# Nanobody designs against a Streptomyces DUF6968 domain-containing protein

Target sequence: MTGGSVVDIQLGEVIAHRDVVADRKDGSSFPVAVRLWAPRRDSDPAGDWVCPCRLDGLGESRVWMIHGIDAVQALQLAFVCLKGQLAAVAEEEGLTFTWLGESGLAPGDVLG

Starting nanobody, numbered sequentially along the chain: EVQLVESGGGLVQAGGSLRLSCVASGIAVSTRTLAWYRQPPGNERDWVATIMGRALTYADSVKGRFTVSRDNAKNTLYLQMNSLEPEDTATYYCWDFKLNIWGQGTLVTVSS

This is the structural model for those sequences.
């Protein structure tokens, strides 16, 4: 595991990440990082697939363990969860995002 | 105009049950990816559960206790909450993935 915390080491391989800047209405900004790990079989023998995903920079860092019937479904649901988390904070704090030099972005412009 | 309206929150003792409703207008819940989020007092809004097509996925903290369902005739998404704990105290929101819209929330208070 290349640069994760102790939590990241136990989650397997990071397969995607994106760094953006969150911009407040008052003109201040802070970094936000999105990270997804490779979907893998749940430890439960009858279990689903799990796609771990994480957001950093929005208060306490959080990891979600997103379950799906197979790797594709778990991955799709992980993106749904991550977009919703960005949307929640953007709604509460009036945030927009900057990515690749473009500002004024909504959560859908960052994660689809 | 698309709206999501949550209801069914209230005061409940630990170990109790409660069912929340999210009534949609302007969209058909049967076709939408929808999710429940919750915001504990003084904390950030956090993912609870998602319904995408026939797929259901839940945060680990609520799995086995909470169940999401739809009633297409009433255009309503439900969250059945069983075995409630004080840590479940929060304002609960429903969210539409495609349109990035939220309801106004319904407060659930779980007393010990």
């Amino acid at each position: 595991m290349t640069g994760g915390s102790v939590v990241d080491i136990q989650l397997g391989e990071v397969i995607a990440h994106r760094d953006v800047v969150a911009d407040r209405k008052d003109g201040s900004s802070f970094p936000v990082a999105v990270r997804l790990w490779a979907p893998r079989r749940d430890s439960d023998p009858a279990g689903d697939w799990v796609c771990p995903c994480r957001l950093d920079g929005l208060g306490e860092s959080r990891v979600w363990m997103i379950h799906g019937i197979d790797a594709v479904q778990a991955l799709q649901l992980a993106f749904v969860c991550l977009k919703g988390q960005l949307a929640a904070v953007a709604e509460e704090e009036g945030l927009t995002f900057t990515w690749l030099g473009e500002s004024g972005l909504a959560p859908g412009d960052v994660l689809g | 105009e698309v709206q999501l309206v949550e209801s069914g929150g209230g005061l409940v003792q630990a170990g109790g049950s409660l069912r929340l409703s999210c009534v949609a207008s302007g969209i058909a819940v049967s076709t939408r990816t929808l999710a429940w989020y919750r915001q504990p007092p003084g904390n950030e809004r956090d993912w609870v559960a998602t319904i995408m097509g026939r797929a259901l996925t839940y945060a680990d903290s609520v799995k086995g206790r909470f169940t999401v369902s739809r009633d297409n005739a009433k255009n309503t998404l439900y969250l059945q909450m069983n075995s409630l704990e004080p840590e479940d105290t929060a304002t609960y929101y429903c969210w539409d993935f495609k349109l990035n819209i939220w309801g106004q929330g319904t407060l659930v208070t779980v007393s010990s």

All structures and effects here are computed predictions, not experimental measurements.

## The binder loops along the target helix

What does T50->Y do in binder CDR2, where threonine rests against target L77?

Prediction: The design ranks far lower than the start, which remains the running best. No reliable binding arrangement emerges, perhaps because a tyrosine ring cannot fit so close to the helix.

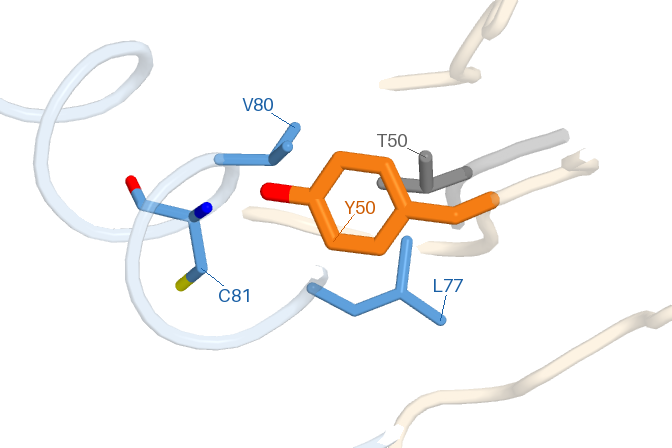
Binder T50->Y near target L77, V80 and C81, with the old side chain gray, the new one orange and target residues blue. The close-ups each come from a single predicted structure, whose polar contacts are dashed; the text follows the consensus of the predictions, so the two can differ.

What about T57->A in CDR2 with F97->S in CDR3? Binder T57 touches target L77 and hydrogen-bonds to the H67 backbone, while binder F97 lies against target V80 and K83, bonding to the latter through its backbone.

Prediction: Binding is improved, and this becomes the running best. Binder A57 keeps only the L77 contact, and S97 only the backbone bond. A salt bridge to target R62 appears and one to E92 disappears. A polar residue may suit the charged K83 better than a ring, but neither change is tested alone.

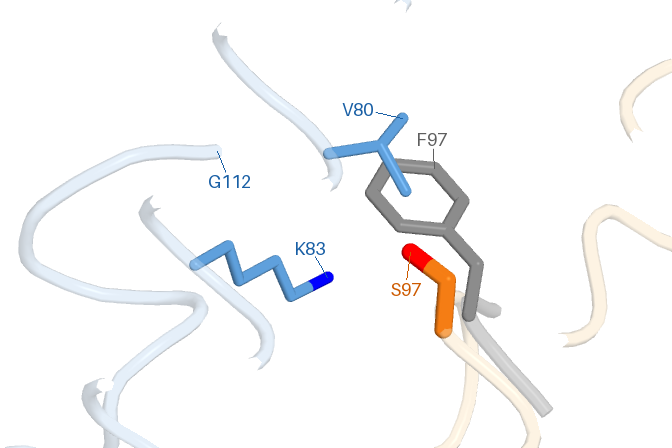
Binder F97->S with target V80, K83 and G112.

How does W95->L fare in CDR3, where tryptophan covers target K83, G84 and A87?

Prediction: This is a much poorer predicted binder, with no dependable placement on the target. Glycine and alanine leave a flat patch on the helix, which a broad ring probably covers better than leucine can.

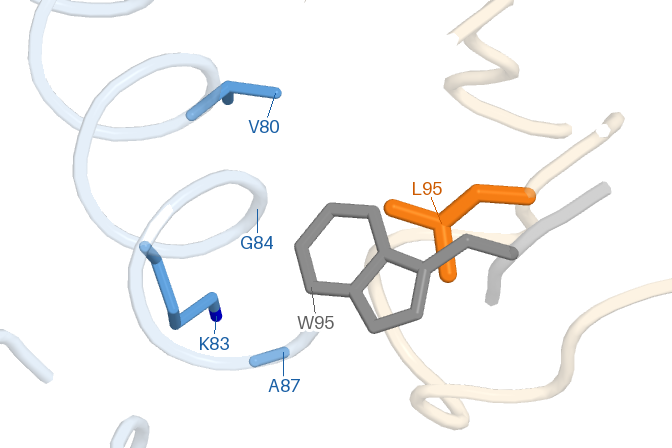
Binder W95->L facing target K83, G84 and A87.

## CDR3 and its surroundings near target K83

What follows from A55->G in CDR2 with N100->Y in CDR3? Binder A55 contacts target Q73 and L77, and N100 only grazes target A87 and P107.

Prediction: Binding is essentially unchanged, so neither change is kept. Binder Y100 reaches target K83, A87, P107 and G108 and hydrogen-bonds to the G112 backbone. However, G55 only brushes target Q73, and binder S97 loses its backbone bond. Gains and losses may cancel.

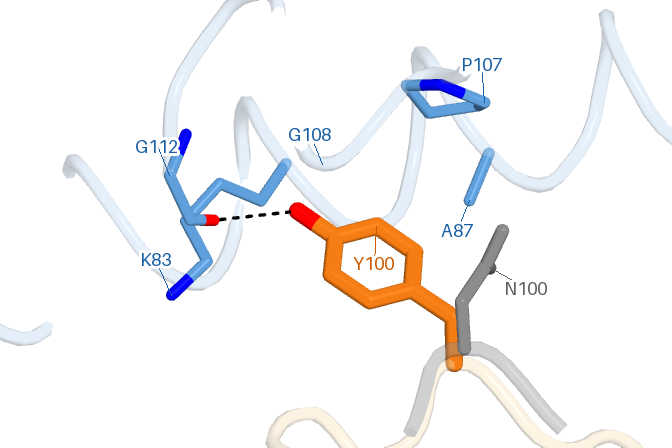
Binder N100->Y among target K83, A87, P107, G108 and G112.

What if CDR3 takes S97->Q and K98->Q? Binder S97 makes a backbone hydrogen bond to target K83, which binder K98 scarcely reaches.

Prediction: The design ranks about level with the running best and is set aside. Binder Q97 trades the bond for packing against target V80 and K83, while Q98 has no lasting contact. The salt bridge to target E92 returns. One neutral polar residue seems about as good as another at 97, though the pairing blurs this.

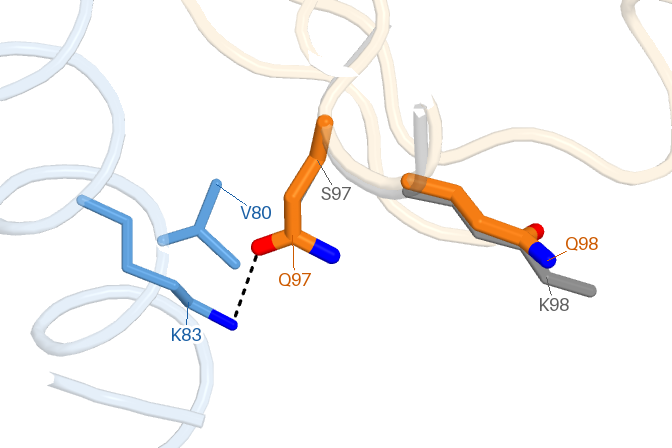
Binder S97->Q and K98->Q near target V80 and K83.

And S97->W alone, replacing the serine whose backbone bonds to target K83?

Prediction: The change is predicted to diminish binding and is dropped. Tryptophan keeps the bond and adds contact with target V80 and K83, so contacts alone do not explain the loss. A large nonpolar ring may be a poor neighbor for the lysine's charge.

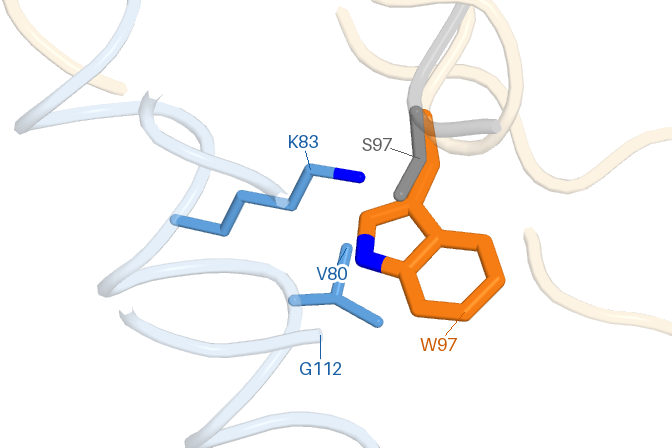
Binder S97->W with target V80, K83 and G112.

## CDR2 and CDR1 around target L77 and V80

What is the effect of M52->F in CDR2, where methionine lies across target Q76 and L77?

Prediction: It is inferior by the score and is not kept. Phenylalanine holds both contacts and adds target V80, but its rigid ring may follow the helix surface less well than flexible methionine.

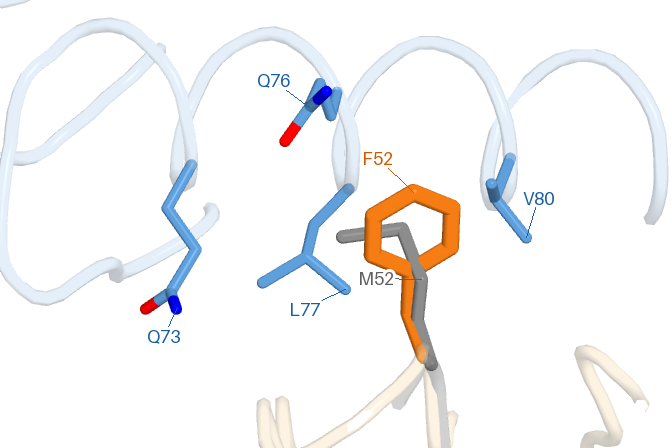
Binder M52->F beside target Q76, L77 and V80.

How do T50->Q and A57->L fare together in CDR2? Binder T50 now only skims target L77 and V80, while A57 sits against L77.

Prediction: Binding is sharply reduced, and the model finds no trustworthy complex. Both changes add bulk near target L77, so crowding is plausible, as with tyrosine at 50, but either could be responsible.

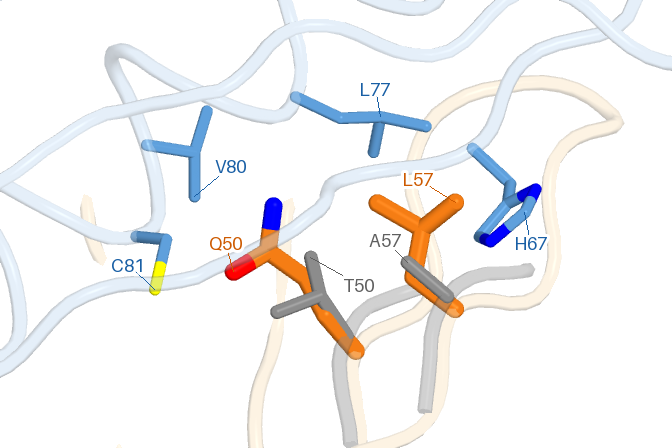
Binder T50->Q and A57->L, overlaid on the earlier design's pose, with target H67, L77, V80 and C81.

What happens with T33->F in CDR1, where threonine touches target V80?

Prediction: The design ranks far below the running best. Phenylalanine still meets V80, but the binder framework loses hydrogen bonds from W47 to target Q85 and from K63 to target H67, while regaining the E92 salt bridge. The larger side chain may nudge the whole binder out of position.

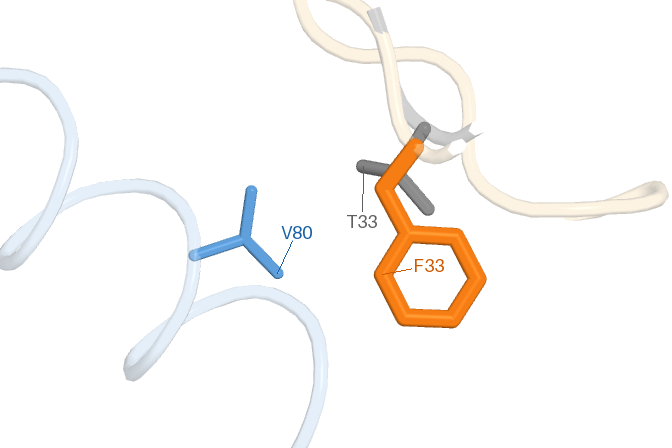
Binder T33->F next to target V80.

## The loop contacts from target H67 to A87

What does S97->D do in CDR3, where serine's only contact is its backbone bond to target K83?

Prediction: It is predicted to boost binding, and the design becomes the running best. Aspartate keeps the bond, nestles against K83 and forms a salt bridge with it. With no other change involved, pairing opposite charges is the likely cause.

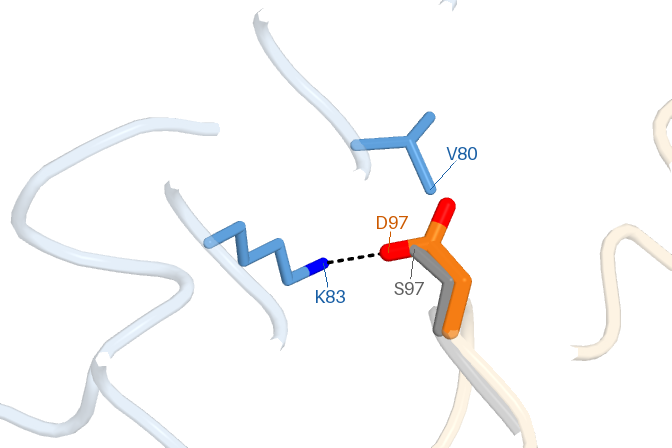
Binder S97->D with target V80 and K83.

What about M52->I with A57->S in CDR2? Binder M52 contacts target Q76 and L77, and A57 contacts L77.

Prediction: This is a poorer predicted binder, so both changes are discarded. The contacts persist, and binder S57 adds a hydrogen bond to the target H67 backbone, but binder D97 loses its backbone bond to target K83. Branched isoleucine may fit less well than methionine, though its effect cannot be separated from serine's.

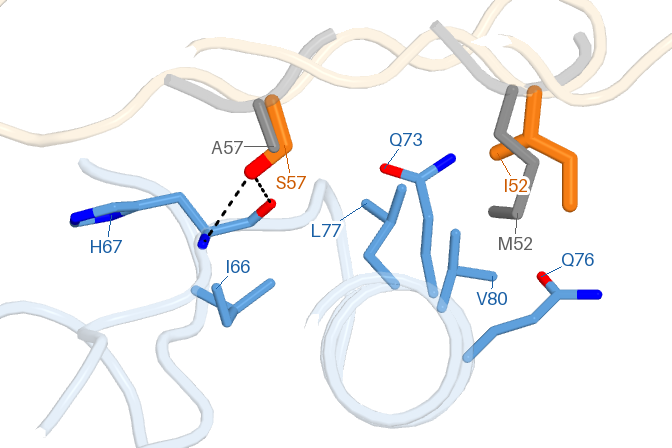
Binder M52->I and A57->S near target H67, Q76 and L77.

How does A55->V fare at the CDR2 alanine that rests on target Q73?

Prediction: Binding is greatly reduced. Valine touches target L77 as well as Q73, so no lost contact accounts for the drop. Its branched side chain may crowd the helix or strain the loop's turn.

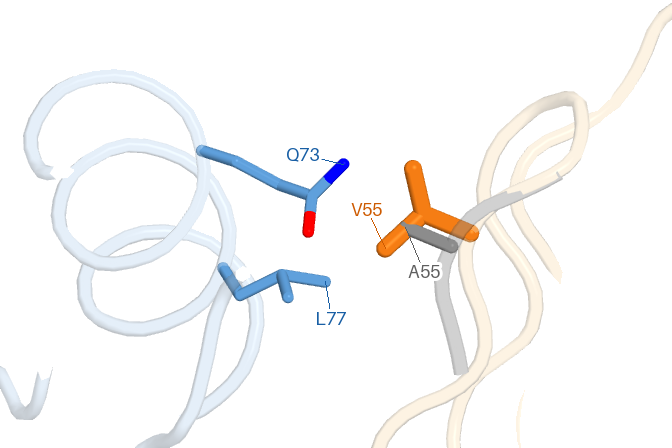
Binder A55->V with target Q73 and L77.

What comes of D97->I, replacing the CDR3 aspartate that holds target K83 through packing, a backbone bond and a salt bridge?

Prediction: The design ranks much lower, with no convincing docked structure. Isoleucine cannot pair with the lysine's charge. Since uncharged serine does support a complex, the nonpolar, branched shape probably costs something too.

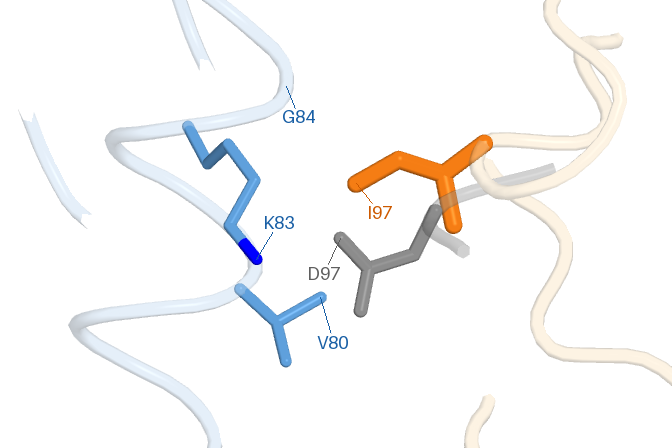
Binder D97->I near target V80, K83 and G84.

What if A55->T in CDR2 accompanies W95->R in CDR3? Binder A55 touches target Q73, and W95 spans target K83, G84 and A87.

Prediction: The pair is far inferior by the score. Binder T55 hydrogen-bonds to target Q73 and reaches L77, but R95 retains only target G84, and framework contacts shift. Either change could hurt: threonine branches like valine, and arginine replaces the broad ring with a positive charge near target K83.

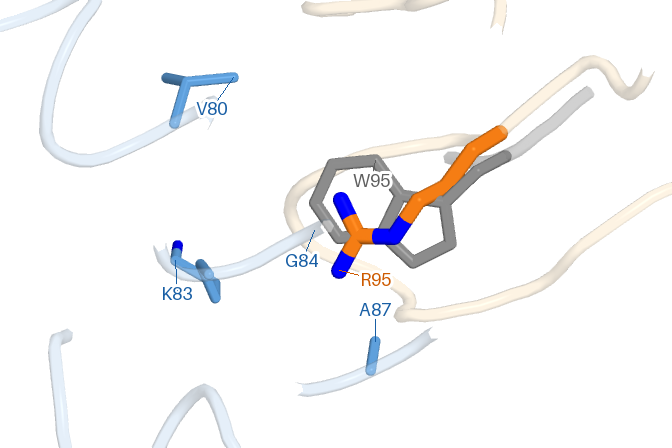
Binder W95->R facing target K83, G84 and A87.

What does D97->E do, lengthening the CDR3 side chain that forms a salt bridge with target K83?

Prediction: Binding is about the same, and aspartate stays. Glutamate keeps the packing and salt bridge but loses the backbone bond, suggesting that charge matters more here than exact length.

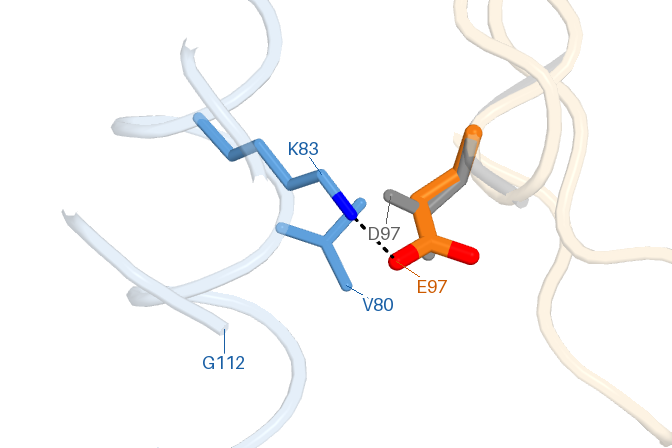
Binder D97->E with target V80, K83 and G112.

And M52->A, shortening the CDR2 methionine that covers target Q76 and L77?

Prediction: The change diminishes predicted binding and is not kept. Alanine leaves Q76 and hardly reaches L77. Together with the phenylalanine result, this suggests the site needs both reach and flexibility.

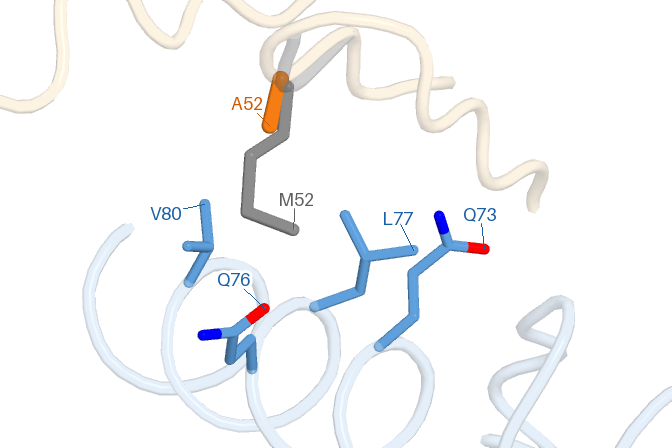
Binder M52->A beside target Q76 and L77.

## What this target wants from a binder

The best design carries T57->A and F97->D and is a far better predicted binder than the start, with a confidently modelled interface.

Final sequence: EVQLVESGGGLVQAGGSLRLSCVASGIAVSTRTLAWYRQPPGNERDWVATIMGRALAYADSVKGRFTVSRDNAKNTLYLQMNSLEPEDTATYYCWDDKLNIWGQGTLVTVSS

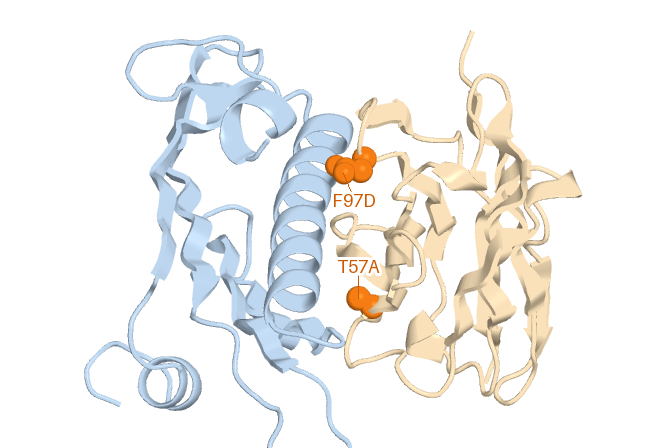
The final complex, with the target pale blue, the binder pale orange and side chains that differ from the start as orange spheres.

The predictions favor an acidic residue, aspartate or glutamate, at binder position 97 to pair with target K83. They also favor broad W95 over target G84 and A87, flexible M52 across target Q76 and L77, and small residues at binder positions 33, 50, 55 and 57, although the evidence at 57 comes only from paired changes.

The binder framework, never varied here, carries the rest of the modelled interface. Its aromatic Y37, W47 and W102 cover the target from W64 and I66 to A88 and E91, while its acidic E44 and D46 pair with target R62.

The predictions disfavor large nonpolar residues at binder position 97, replacing W95 or M52, and adding bulk near target Q73, L77 and V80, even when that bulk makes extra contacts.